Designing a nanobody against a hypervirulence associated TUDOR domain protein

The target is Hypervirulence associated protein TUDOR domain-containing protein.

Target sequence: MTDGEKSLKKGDKVTWRSHGEDVHGTVQQKITKRTEAAGRTVAASPDDPQYRVKSDKSGRDAVHKPGALRHD

Starting nanobody, numbered sequentially along the chain: QVQLQESGGGLVQAGGSLRLSCAASGSTDDIWAMGWYRQAPGKEREQVAGIGWDDTTNYADSVKGRFTISRDNDTVYLQMNSLKPEDTAVYYCAAGDDSDISEESDVDYWGQGTQVTVSS

This is the structural model for those sequences.
């Protein structure tokens, strides 16, 4: 997957699905290695990054692959 | 393509204070975290402090309560208070593509270093 198709930047406004609803939020962190985030082990790598996002409404964190995040 | 320029090092008496600055330029969109490492003579380089773009901070145990990292856009600062002779080292600005640069191998860009010398 190329960077140009799912180019996420610091502070981007994004939308994702959670419990059948759209959740709006902002991109906070880029994760390129296996780590603990949002209450789980995140199996990221330099070739397969994931992003920590924060809900605008609830302030809760989630970690998603770029393909699960839509730019607003 | 990212350049890091440190400033603010020097000679200071024990108990004194210094403030280091590091300005990033170039392709700064690739930077998700910045921070400081240091290397004392005869020792391995170690992390001092890090700050992510979301302003999440971390510190080495040896500097907690004495050093404060902060960020203003693409410039990061390290306020060093209550300095000890053991803090004598070359301080390097560090930056990375990952939001966690607490391991040296995760650092993508290094500054040239600035000398801090704490006299007793």
């Amino acid at each position: 997957m190329t960077d140009g198709e799912k180019s996420l930047k610091k502070g981007d406004k994004v939308t994702w699905r959670s419990h059948g609803e759209d959740v709006h939020g902002t991109v906070q962190q880029k994760i390129t290695k296996r780590t603990e985030a949002a209450g789980r082990t995140v199996a990221a790598s330099p070739d397969d990054p994931q992003y920590r996002v924060k809900s605008d409404k609830s302030g809760r964190d989630a970690v998603h692959k770029p393909g699960a995040l839509r730019h607003d | 393509q990212v350049q890091l320029q440190e400033s603010g090092g020097g000679l200071v008496q024990a108990g004194g204070s210094l403030r280091l600055s590091c300005a990033a330029s170039g392709s700064t969109d690739d930077i998700w975290a910045m921070g400081w490492y240091r290397q004392a003579p005869g020792k391995e380089r170690e992390q001092v402090a890090g700050i992510g773009w979301d302003d999440t901070t971390n510190y080495a145990d040896s500097v907690k309560g004495r050093f404060t990292i902060s960020r203003d856009n693409d410039t990061v600062y390290l306020q060093m208070n209550s300095l000890k002779p053991e803090d004598t080292a070359v301080y390097y600005c560090a930056a990375g593509d990952d939001s966690d640069i607490s391991e040296e191998s995760d650092v993508d860009y290094w500054g040239q270093g600035t000398q801090v010398t704490v006299s007793s």

All structures and binding effects here came from computation rather than measurement.

The first candidate changed Asp98 to Thr in the nanobody's CDR3, and the predicted outcome was a gain over the starting design. Asp98 had rested against target Thr32 and hydrogen bonded to its side chain and backbone. Threonine kept the side-chain bond and the packing, while its backbone partner became target Lys30. Binder Asp97 lost its packing against Lys30, and binder Asp100 a backbone bond to target Lys33, but the small hydroxyl side chain apparently suited this strand edge well enough to compensate. This became the working design.

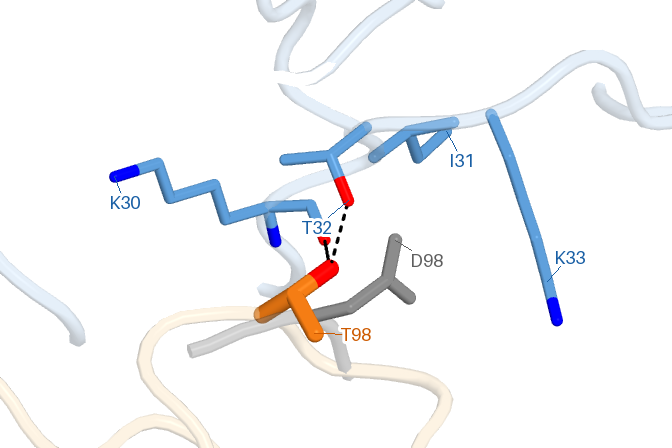
Asp98 to Thr beside target Lys30, Thr32 and Lys33, with the old side chain gray, the new one orange and target residues blue. Each close-up shows one of several predicted models, with close polar atoms joined by dashes; the text goes by what most predictions agree on, which may be fewer bonds.

Next came Asp97 to Leu and Ser102 to Gly, both in CDR3, which in silico should lower affinity sharply. Asp97 had formed a salt bridge with target Lys30, whereas leucine only grazed it. Position 102 lost its faint touch on target Lys33, and binder Asp54 its hydrogen bond to target Gln29. Leaving Lys30 without a polar partner may have hurt, though the two changes were not separated.

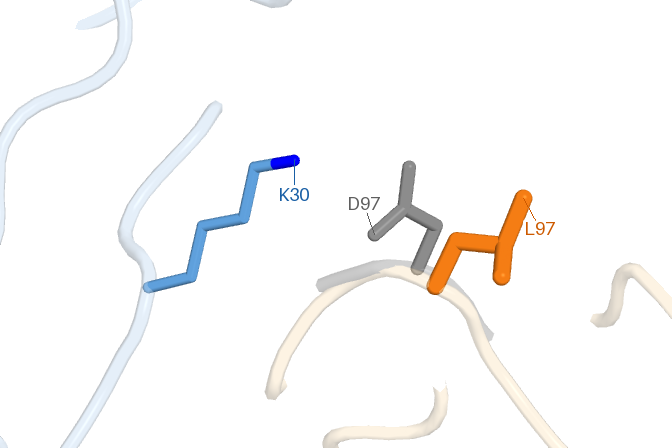
Asp97 to Leu beside target Lys30.

Carrying Asp29 to Thr in CDR1 and Asp106 to Asn in CDR3, the modelled complex appeared far less stable than the working design. Asp29 had brushed target Lys9 and Lys10, and Asp106 had made a salt bridge with target Lys33. The candidate could not be placed reliably on the target. Each change removed a negative charge near lysine, so either could have been responsible.

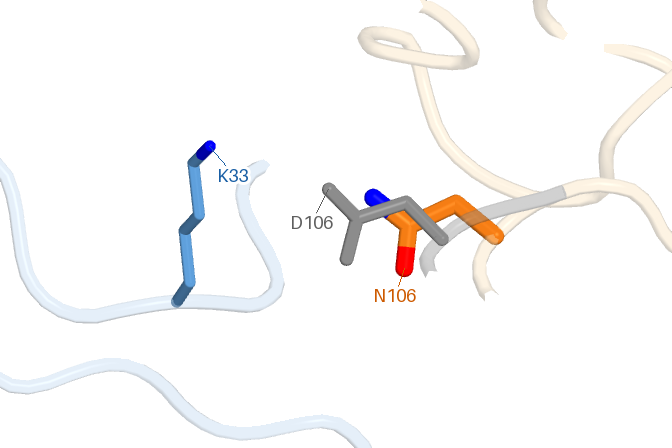
Asp106 to Asn beside target Lys33.

The sequence containing Asp54 to Glu, in CDR2, was predicted to bind much more loosely. Asp54 had hydrogen bonded to target Gln29, and with glutamate no dependable binding arrangement emerged. The charge was unchanged, so the longer side chain may have fitted poorly in the loop as it then stood.

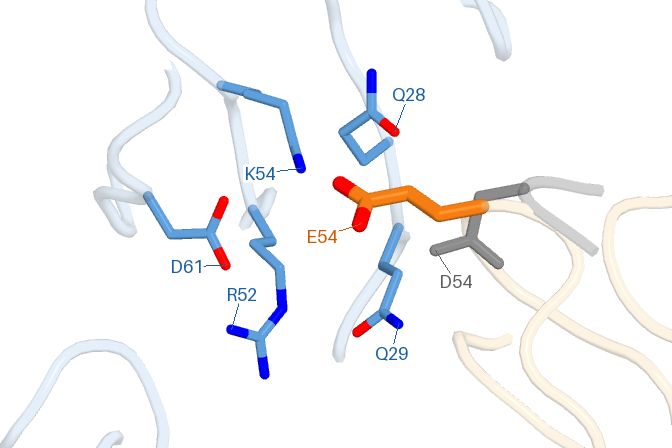
Asp54 to Glu, laid onto the earlier design's pose, near target Gln28 and Gln29.

Bearing Trp32 to Met in CDR1 and Asp106 to Ser in CDR3, the nanobody was expected to bind far less strongly. Trp32 had nestled among target Lys9, Lys10, Val27, Gln29, Lys30 and Tyr51, and the candidate's position on the target was now uncertain. Methionine lacks the broad ring that covered this patch, and serine cannot replace Asp106's salt bridge to Lys33. Both are plausible costs.

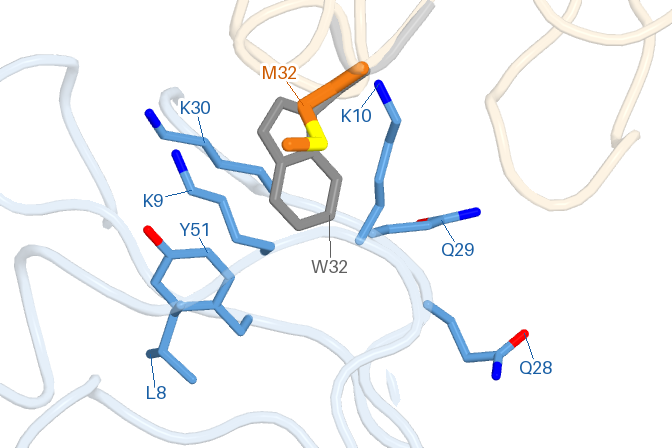
Trp32 to Met, laid onto the earlier design's pose, among target Lys9, Lys10, Gln29, Lys30 and Tyr51.

For Asp97 to Pro with Asp100 to Ser, both in CDR3, the computed outcome was a large loss. The aspartates had formed salt bridges with target Lys30 and Lys33, respectively, and no trustworthy complex was found without them. Besides removing charge, the pair introduced a proline, which may have bent the loop unfavorably.

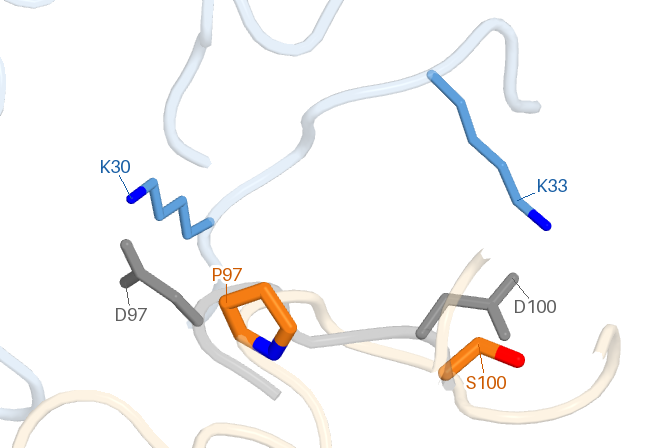
Asp97 to Pro and Asp100 to Ser beside target Lys30 and Lys33.

In silico, Asp54 to Asn in CDR2 together with Thr98 to Pro in CDR3 should weaken binding greatly. The old residues had hydrogen bonded to the target, Asp54 to Gln29 and Thr98 to Thr32 and the Lys30 backbone. The new binding geometry was unresolved. Asparagine can still form hydrogen bonds, while proline has neither a hydroxyl nor a backbone NH, but this pairing could not show which change mattered.

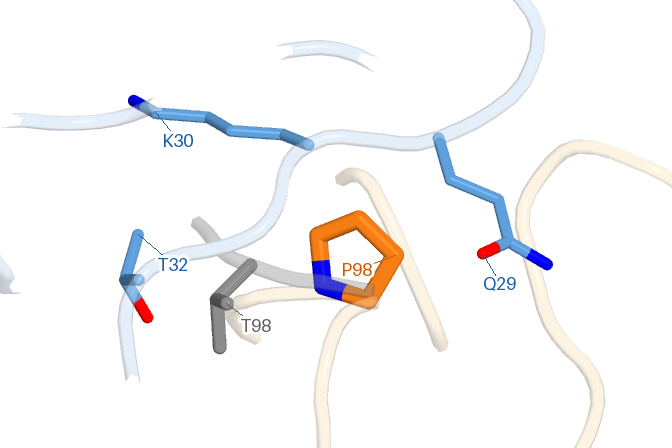
Thr98 to Pro, laid onto the earlier design's pose, near target Gln29, Lys30 and Thr32.

With Gly96 to Ser and Thr98 to Asp in CDR3, the predicted complex looked much less stable. Gly96 had made no lasting target contact, Thr98 had bonded to target Lys30 and Thr32, and the candidate had no convincing placement. Aspartate at 98 had been compatible with the starting complex, which suggests that the loop may have needed glycine's small size or flexibility at 96.

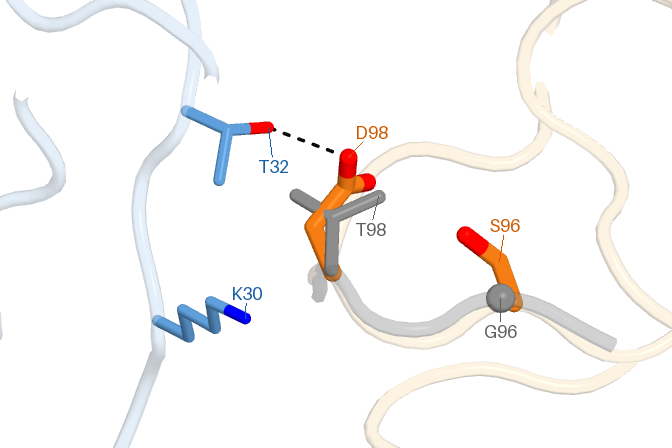
Thr98 to Asp and Gly96 to Ser, with target Lys30 and Thr32.

A sequence containing Asp54 to Glu and Asp55 to Gly, both in CDR2, bound more tightly in the prediction. Glu54 kept the hydrogen bond to target Gln29 and also leaned against that residue, while binder Asp97 gained a bond from its backbone to target Lys30. Position 55 had no persistent target contact before or after. Since Glu54 alone had fared badly, Gly55 made the difference, perhaps by loosening the loop or removing a neighboring negative charge. Both changes entered the working design.

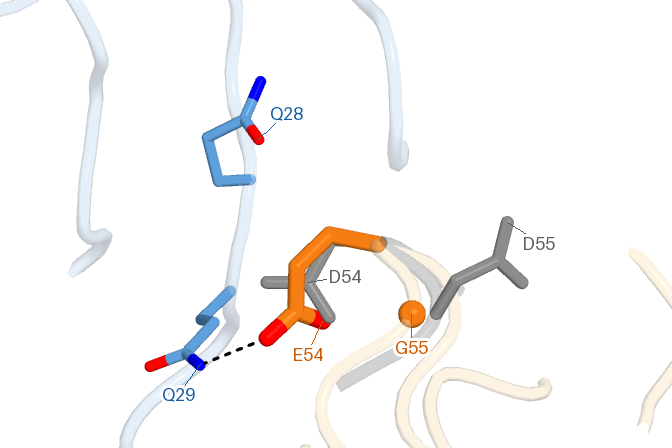
Asp54 to Glu and Asp55 to Gly near target Gln28 and Gln29.

Bearing Gly52 to Ala in CDR2 and Thr98 to Asp in CDR3, the nanobody was predicted to bind about as strongly as the working design. Ala52 just reached target Gln29, where glycine had made no regular contact. Asp98 again bonded to the backbone of target Thr32 instead of Lys30. Binder Asp100 regained its backbone bond to Lys33, and Asp97 traded its backbone bond to Lys30 for packing. These exchanges may have cancelled out, and neither change was kept.

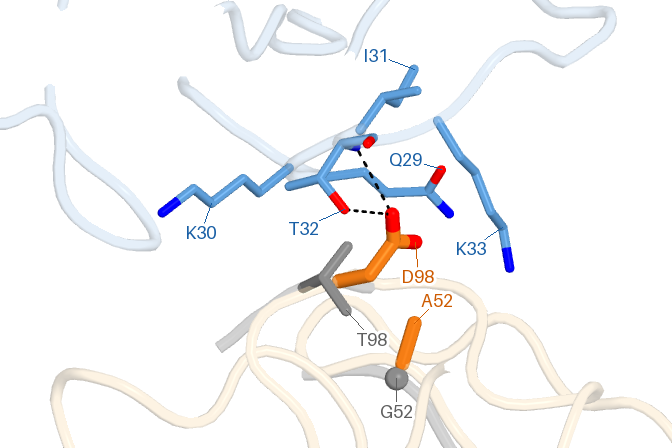
Thr98 to Asp and Gly52 to Ala near target Gln29, Lys30, Thr32 and Lys33.

The predicted outcome for Asp29 to Ile, in CDR1, was a heavy loss. Asp29 had only skimmed target Lys9 and Lys10, yet with isoleucine the nanobody could not be positioned with any certainty. Such light contacts do not explain the result, although attraction to the lysines or an effect on loop shape might.

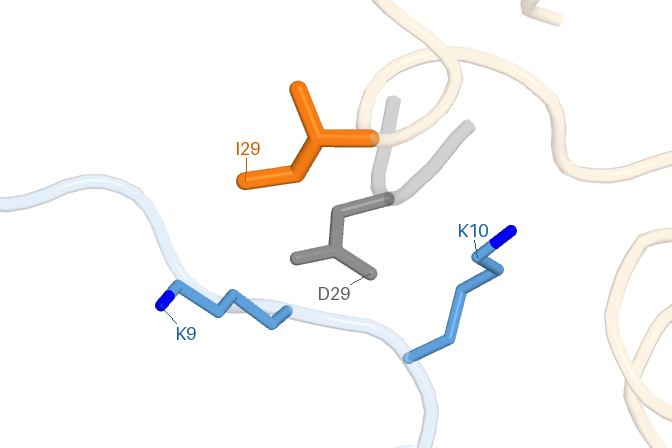
Asp29 to Ile near target Lys9 and Lys10.

By computation, Ala33 to Gly in CDR1 with Thr98 to Asp in CDR3 should lower affinity. Position 33 made no sustained target contact in either form. Asp98 bonded to target Thr32 and gained a salt bridge with target Lys33, but binder Asp100 lost its own bridge to that lysine while gaining a backbone bond. Binder positions 97 and 98 both lost their bonds to target Lys30. The salt bridge thus merely moved, and glycine may also have left neighboring Trp32 less well supported.

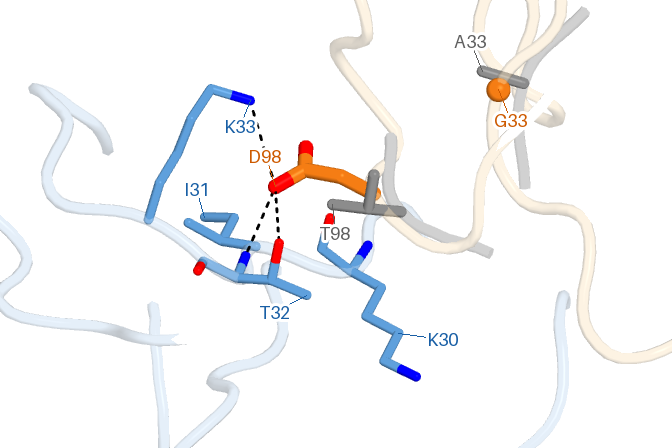
Thr98 to Asp and Ala33 to Gly, with target Lys30, Thr32 and Lys33.

Carrying Trp53 to Ser in CDR2 and Asp97 to Trp in CDR3, the complex appeared far less stable in the model. Trp53 had lain against target Lys10 and Gly11, and Asp97's backbone had bonded to target Lys30. No reliable arrangement was found for the candidate. Lost aromatic surface at 53, added bulk at 97, or both could account for that.

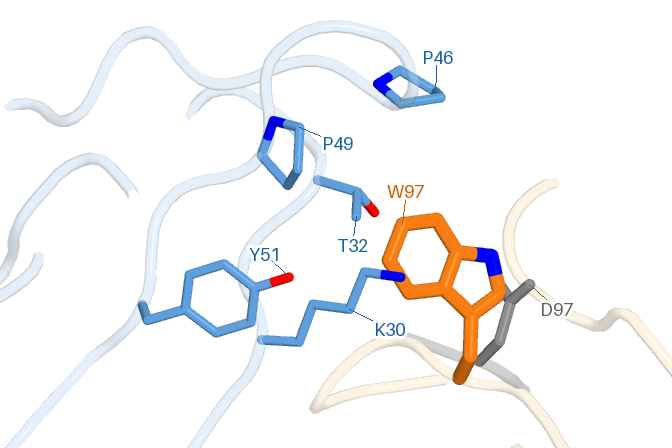
Asp97 to Trp, laid onto the earlier design's pose, near target Lys30, Thr32 and Tyr51.

The sequence containing Trp32 to Arg in CDR1 and Trp53 to Phe in CDR2 was computed to bind far more loosely. The tryptophans had together covered the target from Lys9, Lys10 and Gly11 across to Lys30 and Tyr51, and their replacements left the placement in doubt. Arginine would bring positive charge into a lysine-rich patch, while phenylalanine offers a smaller ring.

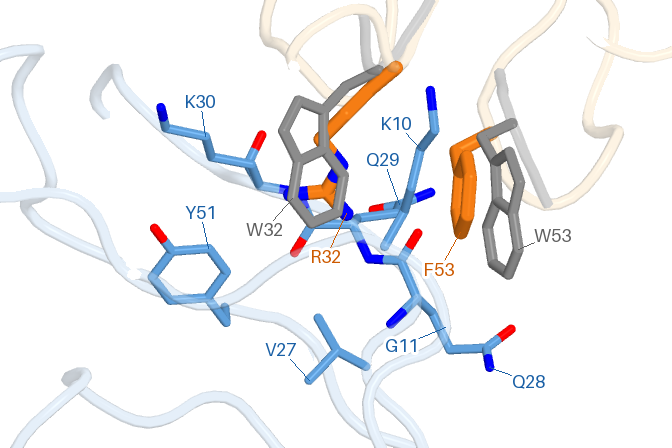
Trp32 to Arg and Trp53 to Phe, laid onto the earlier design's pose, near target Lys10, Gly11, Lys30 and Tyr51.

Bearing Ser99 to Arg and Asp106 to Pro in CDR3, the nanobody was expected to bind much less strongly. Ser99 had sat against target Gln29 and bonded to the Lys30 backbone through both its own backbone and its hydroxyl. The candidate yielded no credible complex. Arginine was probably too large for that close fit, and proline also removed Asp106's salt bridge to target Lys33.

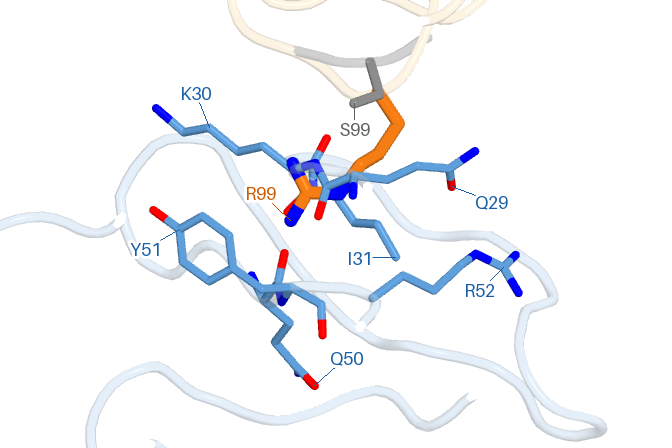
Ser99 to Arg, laid onto the earlier design's pose, near target Gln29, Lys30 and Tyr51.

For Gly52 to Ala in CDR2 with Asp97 to Asn in CDR3, the computed outcome was a gain. Neither residue at 52 held a steady target contact. Asp97 had bonded to target Lys30 through its backbone, whereas Asn97 used its side chain. A small polar group without a charge therefore seemed sufficient here, though neither change was tested alone. Both were kept.

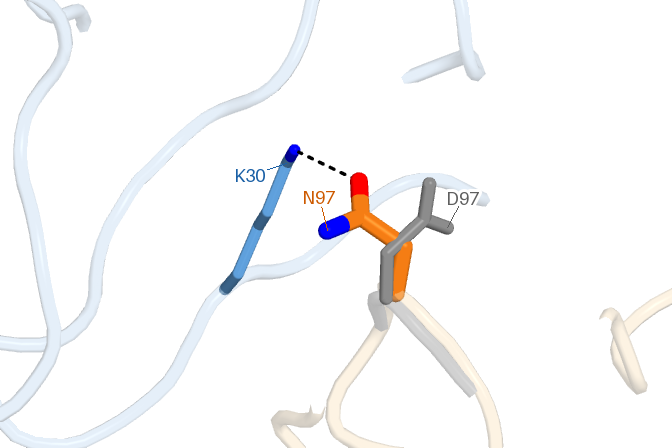
Asp97 to Asn beside target Lys30.

That candidate was the best overall, combining Ala52, Glu54, Gly55, Asn97 and Thr98. It was predicted to bind far better than the starting nanobody, with a confidently modelled interface.

Final sequence: QVQLQESGGGLVQAGGSLRLSCAASGSTDDIWAMGWYRQAPGKEREQVAGIAWEGTTNYADSVKGRFTISRDNDTVYLQMNSLKPEDTAVYYCAAGNTSDISEESDVDYWGQGTQVTVSS

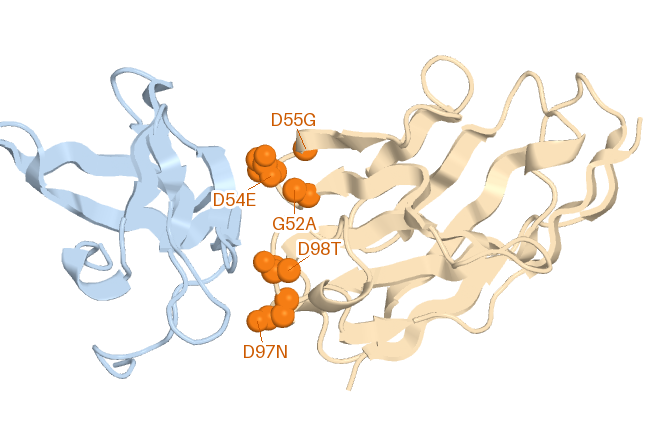
The final complex, with the target pale blue, the nanobody pale orange and side chains that differ from the start as orange spheres.

On this target, the predictions favor aromatic cover beside a run of small polar residues. Binder Trp32 fills the patch between target Lys9, Lys10, Val27, Gln29, Lys30 and Tyr51, Trp53 covers Lys10 and Gly11, and the backbones of binder Thr28 and Ile31 hold Lys10. In CDR3, Asn97, Thr98 and Ser99 supply hydrogen bonds to target Lys30 and Thr32, while Asp100 and Asp106 pair with target Lys33. Binder Glu54 suits target Gln29 when accompanied by Gly55.

The predictions argue against a hydrophobic residue in place of binder Asp29, and against lengthening position 54 on its own. They also discourage replacing the tryptophans, removing the acids facing Lys33, or putting proline or bulky side chains at binder positions 97 to 99, although those warnings rest on changes tested in pairs.